The starting design is a 126-residue nanobody modelled against a Roadblock/LAMTOR2 domain-containing protein from unclassified Gemmatimonadota. All structures and binding effects described here come from computer prediction, not from laboratory experiments.

Target sequence: MFAGLEGANEGLLLIDGAGRVLGGALKDGAGTDVTDAVAAYLAGVSQEAARTVKLLGLGAWNGLSAEGQRGNVHLAHPTPEALLLVVRERGMPLGRLTILAQRATIMARRWLERQ

Starting nanobody: EVQLVESGGGLVQPGGSLRLSCAASGRPIFFYNMAWFRQAPGQEREFVAGITQIEGKTLYADSVRGRFTNSRDNSKNTLYLQMNSLRAEDTAVYYCAATSYFSLRGLRDPDNYDYWGQGTLVTVSS

Modelled complex:
């Protein structure tokens, strides 16, 4: 639980189908920029999610979440080739994070369509 | 690289109101956590208000809570600071700041912000 801060920190990372960062940046707890490493990792996660849902006959995957000890993440597709990661500090139920991620996905899709 | 330009500063009497704008260009503000800081002569830069990237939740310094309202309009790519009930101690240059990185200690630390405007002067004087 994140105690002692008035607000919760949020972040996002948007990548294209080649793993190229289109927007956002991430640092770890020590202040190191981990953006490119996370972007590369997300491409791999997306591939494995797609393989898993295909084997199970579930169609294309729409979203994927992970709960960590200090925060949660949600991964989605604003467009078929783009990936959006939303990161949120602990203190928000996963269901609420999913709703905020849906909003972020719509904004990211609109921005991508205007490019 | 986002570019930030503040406007709306000026001279106002105690008890008055001003609205500051921070117009962003180059990148959508959707990609950033954003904040207002201020600096009076001879003082360190002081956190005023921050707004989170996605939820849009605002955090305020205690000295401005209840008087200032921080808001964001993604369609106009602009951050606003509505300042009401202004006091002499609010006199300062006000800066808009943005960062795209996630930080658990967040919005209050000026060292976390990568992009800064040039500032707009607010003077509260009788």
């Amino acid at each position: 639980m994140f105690a002692g801060l008035e607000g919760a920190n949020e972040g996002l990372l948007l990548i294209d189908g080649a793993g190229r960062v289109l927007g956002g940046a991430l640092k770890d707890g020590a202040g190191t920029d981990v953006t490119d490493a996370v972007a590369a990792y997300l491409a791999g996660v997306s591939q494995e999610a797609a393989r898993t849902v295909k084997l199970l006959g579930l169609g294309a995957w729409n979203g994927l979440s992970a709960e960590g000890q200090r925060g949660n993440v949600h991964l989605a597709h604003p467009t078929p080739e783009a990936l959006l990661l939303v990161v949120r500090e602990r203190g928000m139920p996963l269901g609420r994070l999913t709703i905020l991620a849906q909003r972020a996905t719509i904004m990211a899709r609109r921005w991508l369509e205007r490019q | 690289e986002v570019q930030l330009v503040e406007s709306g500063g000026g001279l106002v009497q105690p008890g008055g109101s001003l609205r500051l704008s921070c117009a962003a260009s180059g990148r959508p503000i959707f990609f950033y956590n954003m904040a207002w800081f201020r600096q009076a002569p001879g003082q360190e830069r002081e956190f005023v208000a921050g707004i989170t990237q996605i939820e849009g939740k605002t955090l305020y310094a205690d000295s401005v809570r209840g008087r200032f309202t921080n808001s964001r309009d993604n369609s106009k790519n602009t951050l606003y600071l509505q300042m009401n009930s202004l006091r002499a101690e609010d006199t300062a240059v006000y800066y808009c700041a943005a960062t795209s990185y996630f930080s658990l200690r967040g919005l209050r630390d000026p060292d976390n912000y990568d992009y800064w405007g040039q500032g707009t002067l607010v003077t509260v004087s009788s």

Numbering is sequential along each chain, not by an antibody scheme. The nanobody's CDR1 loop lies against a hydrophobic patch that includes target Leu12, Met107 and Trp111. CDR2 reaches target Glu10, Val86, Arg88 and Leu100, while CDR3 meets the target around Asn9 and from Gly24 to Lys27. Replacements are always in the nanobody and are made on the current lead, initially this starting design.

## Design 1: position 102

Problem: Phe102 in CDR3 touches target Asn9, Glu10, Gly11, Leu26, Val87 and Glu89. What does Phe102Arg do?

Solution: The modelled interaction is about as strong as before, so the lead stays. Arginine only grazes target Gly7 and Ala8, but the pose shifts and nanobody Gln53 gains a hydrogen bond to target Arg88. Gains and losses may cancel.

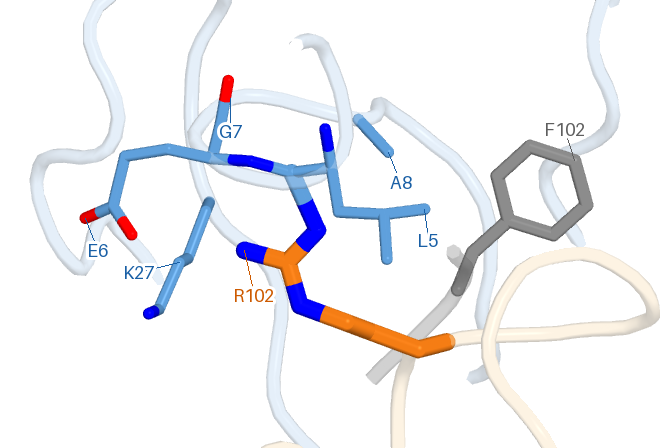
Phe102Arg near target Gly7 and Ala8, with the old binder overlaid on the new pose, the old side chain gray, the new one orange and target residues blue. Here and below, any dashes link polar atoms that lie close in one sampled model; the text follows the consensus of the predictions, so the two can differ.

## Design 2: positions 31 and 54

Problem: Phe31 in CDR1 contacts target Leu12, Leu14, Gly23 and Trp111. Ile54 in CDR2 contacts target Leu12, Val86 and Leu100, and its backbone hydrogen-bonds to Glu10. How do Phe31Asn and Ile54Leu fare together?

Solution: The modelled interaction gets stronger, and both replacements enter the current lead. Asn31 keeps only target Leu12 and Gly23, while Leu54 adds Ala104 to its hydrophobic neighbours. The pose shifts, and CDR2 gives up hydrogen bonds to target Glu10. The loops may sit better this way, though neither replacement can be credited alone.

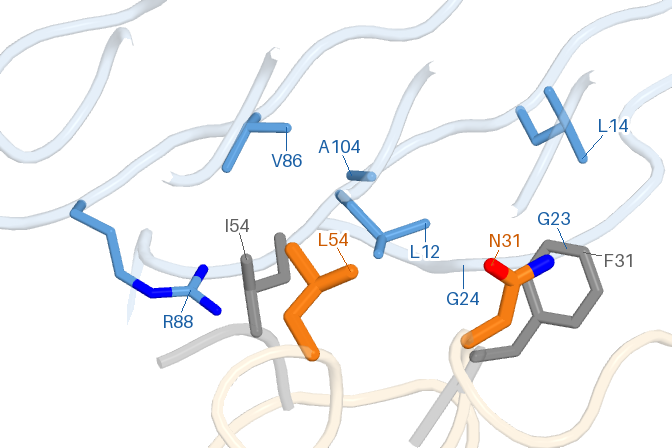
Phe31Asn and Ile54Leu with target Leu12, Gly23, Val86 and Ala104.

## Design 3: position 31

Problem: Asn31 rests against target Leu12 and Gly23. What follows from Asn31Ser?

Solution: A much stronger modelled interaction makes this the current lead. Serine touches the same two residues, so contacts alone do not explain the gain. A smaller side chain may fit more comfortably so near the target's backbone.

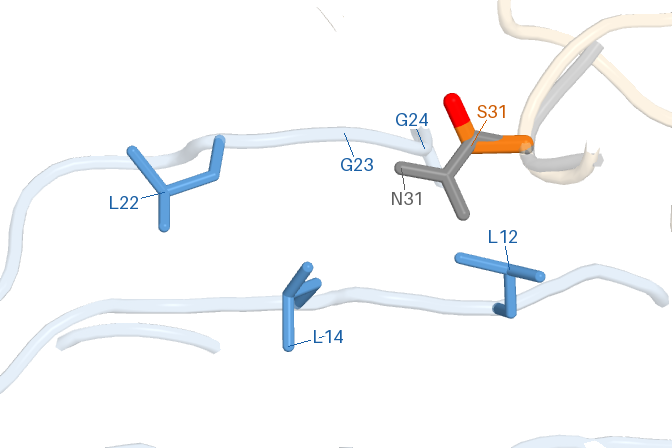
Asn31Ser beside target Leu12 and Gly23.

## Design 4: position 30

Problem: Phe30 in CDR1 lies against target Leu12, Met107 and Ala108. What is the effect of Phe30Val?

Solution: The modelled interaction weakens, and Phe30 stays. Valine reaches only target Met107. Although hydrophobic, it is probably too short to span the patch between strand and helix.

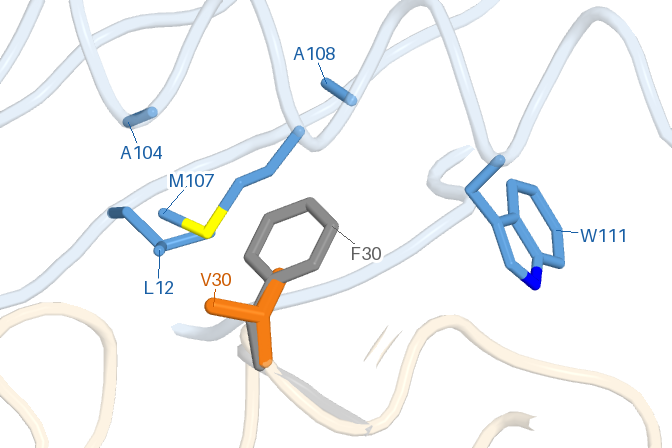
Phe30Val with target Leu12, Met107 and Ala108.

## Design 5: position 53

Problem: Gln53 in CDR2 touches target Gly11 and Leu12 and hydrogen-bonds to the Leu12 backbone. How does Gln53Trp compare?

Solution: It makes the modelled interaction much weaker and is dropped. Tryptophan still touches both residues but hydrogen-bonds to target Glu10 instead. Nanobody Leu54 loses target Leu12 and Val86, and nanobody Phe102 loses a contact it has in the lead with target Arg88. The bulky ring seems to forfeit a useful backbone bond while disturbing its neighbours.

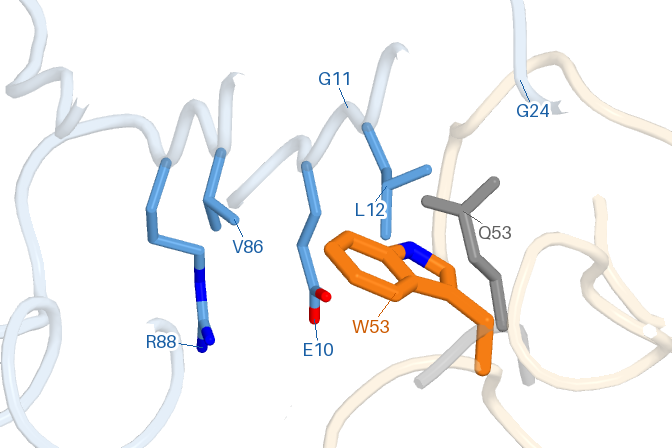
Gln53Trp near target Glu10, Gly11 and Leu12.

## Design 6: positions 31 and 101

Problem: Ser31 contacts target Leu12 and Gly23. Tyr101 in CDR3 lies along target Ala25, Lys27 and Asp33, hydrogen-bonding to Asp33. What happens with Ser31Gly and Tyr101Phe?

Solution: Together they weaken the modelled interaction, and neither is kept. Gly31 makes only faint contact with target Leu12 and Gly24. Phe101 keeps its neighbours but lacks the hydroxyl for the hydrogen bond. Nanobody Arg27 also comes close to the like-charged target Arg20. Any of these changes could contribute.

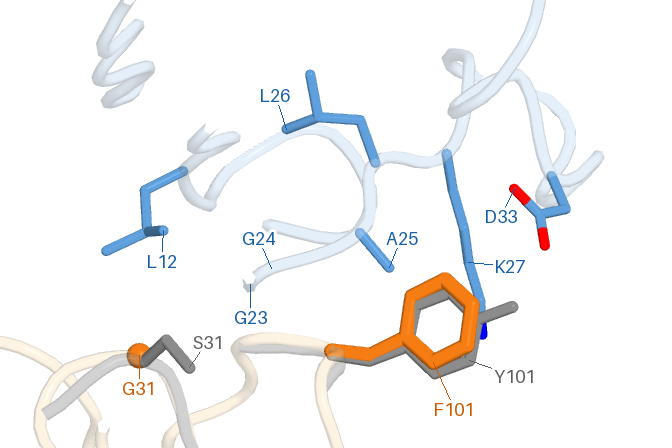
Ser31Gly and Tyr101Phe with target Leu12, Gly24, Lys27 and Asp33.

## Design 7: position 28

Problem: Pro28 in CDR1 sits against target Trp111. What comes of Pro28His?

Solution: The modelled interaction becomes far weaker, so proline remains. Histidine still meets target Trp111, but nanobody Asn74, in the framework, loses the backbone hydrogen bond it makes to target Arg114 in the lead. Proline's rigid ring may hold CDR1 in a shape that seats the nanobody well.

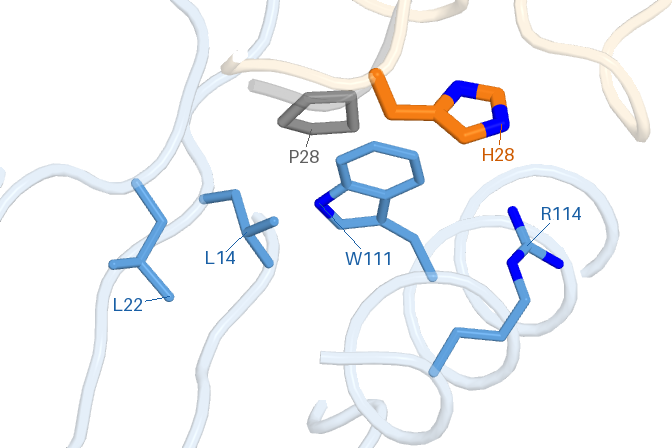
Pro28His near target Trp111 and Arg114.

## Design 8: position 28

Problem: Pro28Tyr puts a larger aromatic ring in place of the proline touching target Trp111. How does the interface respond?

Solution: The lead stays, because the modelled interaction is much weaker. Tyrosine contacts target Met107 as well as Trp111, and the hydrogen bond to target Arg114 passes from nanobody Asn74 to Ser75. The extra contact apparently cannot replace proline's fit.

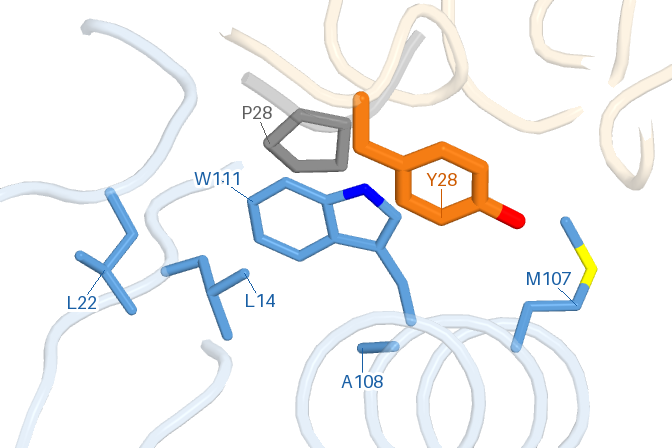
Pro28Tyr with target Met107 and Trp111.

## Design 9: position 53

Problem: Gln53 lies by target Gly11 and bonds to the Leu12 backbone, close to the acidic Glu10. What does Gln53Arg bring?

Solution: The modelled interaction weakens sharply, and Gln53 is retained. Arginine hydrogen-bonds to the backbone of target Glu10 and loses Gly11 and Leu12. Nanobody Glu55 ends up near the like-charged target Glu10, and nanobody Phe102 leaves target Arg88. As with tryptophan, losing the Leu12 backbone bond is a plausible cause.

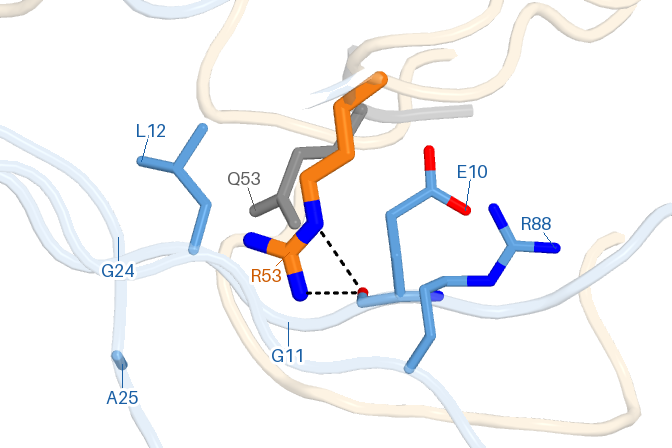
Gln53Arg near target Glu10, Leu12 and Arg88.

## Design 10: positions 27 and 55

Problem: Arg27 in CDR1 contacts target Leu22. Glu55 in CDR2 forms a salt bridge with target Arg88 and touches Leu100. What do Arg27Lys and Glu55Ile do together?

Solution: The pair gives a far weaker modelled interaction and is set aside. Lys27 merely brushes target Val21, Leu22 and Trp111. Ile55 keeps target Leu100 but cannot form the salt bridge, and nanobody Phe102 also loses target Arg88. The missing charge pair is a likely cause, though the lysine may share the cost.

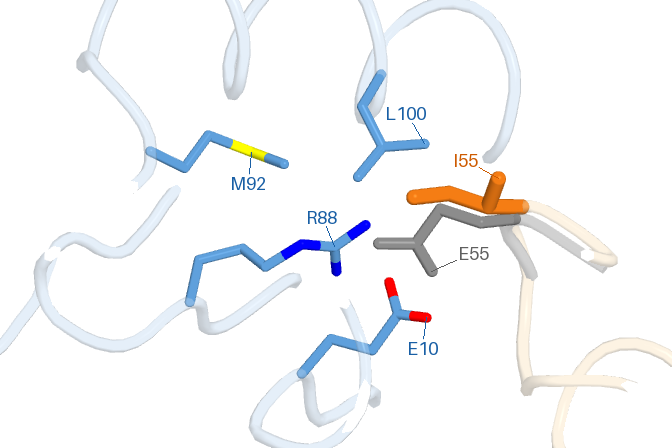
Glu55Ile with target Arg88 and Leu100.

## Design 11: position 28

Problem: Pro28Asp places a small acidic side chain where proline meets target Trp111. What is the result?

Solution: The modelled interaction is much weaker, and the lead is unchanged. The prediction offers no reliable placement from which to read new contacts. In general, a charged group is a poor match for a hydrophobic surface, and aspartate lacks proline's rigidity.

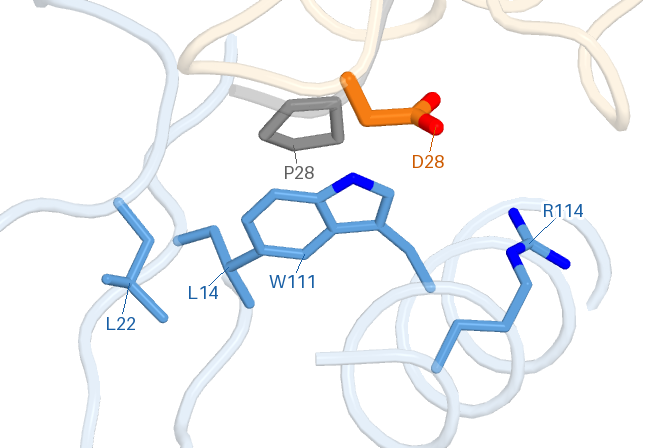
Pro28Asp with target Leu14, Leu22 and Trp111.

## Design 12: positions 55 and 105

Problem: Glu55 pairs with target Arg88 and touches Leu100, while Arg105 in CDR3 has no consistent target contact. How do Glu55Tyr and Arg105Lys fare?

Solution: The modelled interaction loses much of its strength, and neither replacement is carried forward. Tyr55 keeps target Leu100 without the salt bridge, and nanobody Phe102 again loses target Arg88. Lys105 only skims target Met1 and Glu6. Position 55 is the likelier cause, but this design does not isolate it.

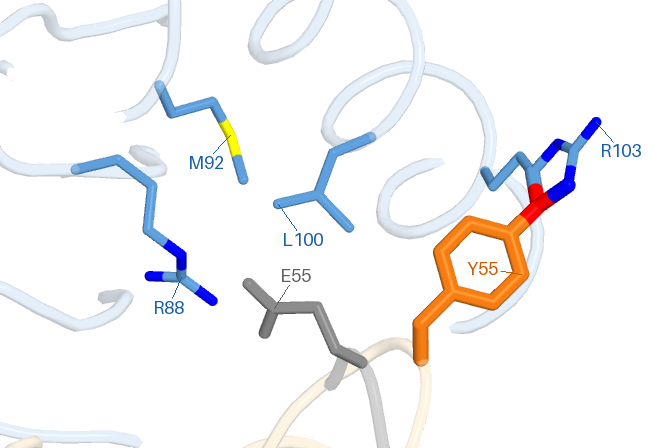
Glu55Tyr near target Arg88 and Leu100.

## Design 13: position 28

Problem: Pro28Met swaps the proline against target Trp111 for a flexible hydrophobic chain. Which way does the modelled interaction move?

Solution: It gets much weaker, and Pro28 stays. Methionine reaches target Leu14, Ala108 and Trp111, but nanobody Arg27 loses target Leu22 and nanobody Asn74 loses its bond to target Arg114. Aromatic, acidic and aliphatic replacements have all fallen short here, suggesting that proline's shape matters more than added contact.

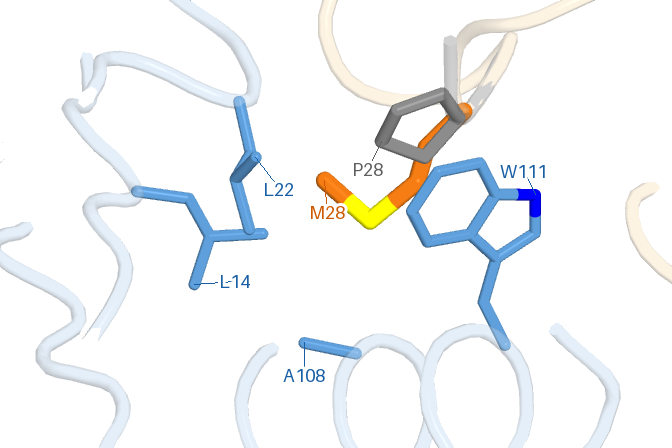
Pro28Met with target Leu14, Ala108 and Trp111.

## Design 14: position 55

Problem: Glu55Asp shortens the side chain that pairs with target Arg88 and touches Leu100. What changes?

Solution: The modelled interaction holds roughly steady, and the lead keeps Glu55. Aspartate preserves both the salt bridge and the contact with target Leu100. Set beside the isoleucine and tyrosine designs, this suggests that negative charge matters more here than exact length.

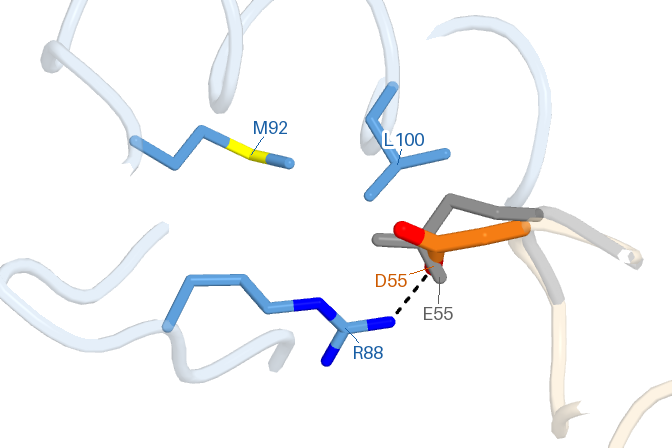
Glu55Asp with target Arg88 and Leu100.

## Design 15: position 105

Problem: Arg105 makes no lasting contact with the target. What does Arg105Tyr do?

Solution: The modelled interaction is essentially unchanged, and the lead stays. Tyrosine finds no stable partner either, so this position probably lies outside the working interface.

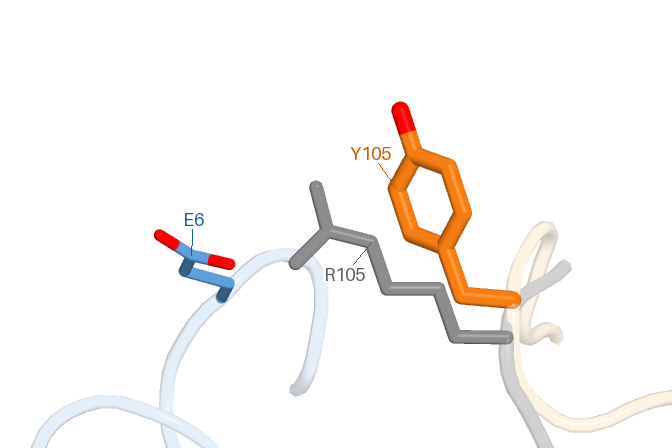
Arg105Tyr shown with target Glu6.

## What the target wants

The best design overall is Design 3, which carries Phe31Ser and Ile54Leu relative to the start. Its modelled interaction is much stronger than the starting design's, and its interface is predicted with confidence.

Final nanobody: EVQLVESGGGLVQPGGSLRLSCAASGRPIFSYNMAWFRQAPGQEREFVAGITQLEGKTLYADSVRGRFTNSRDNSKNTLYLQMNSLRAEDTAVYYCAATSYFSLRGLRDPDNYDYWGQGTLVTVSS

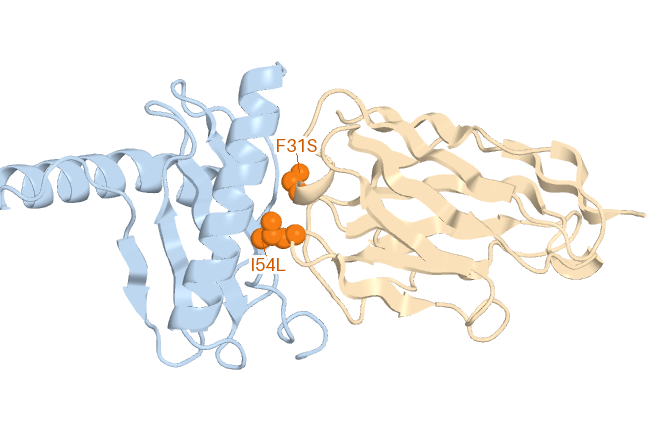
The final complex, with the target pale blue, the nanobody pale orange and the side chains that differ from the start as orange spheres.

In CDR1, the predictions favor proline at 28 against target Trp111, a large hydrophobic ring at 30 across target Leu12, Met107 and Ala108, and a small serine at 31 beside target Leu12 and Gly23.

In CDR2, they favor glutamine at 53 bonding to the backbone of target Leu12, and either acidic residue at 55 facing target Arg88. Leucine at 54 suits the hydrophobic patch of target Leu12, Val86, Leu100 and Ala104, although it was never tested alone. Nanobody Arg27, and Tyr101 with its hydrogen bond to target Asp33, also seem worth keeping, on evidence from paired replacements only. Position 105 appears tolerant, and position 102 accepted arginine in the starting design.

The predictions argue against replacing Pro28, shrinking Phe30, putting tryptophan or arginine at 53, and, less directly, removing the negative charge at 55. Extra contacts at one position are no guarantee of a stronger modelled interaction, especially when neighbouring residues lose theirs.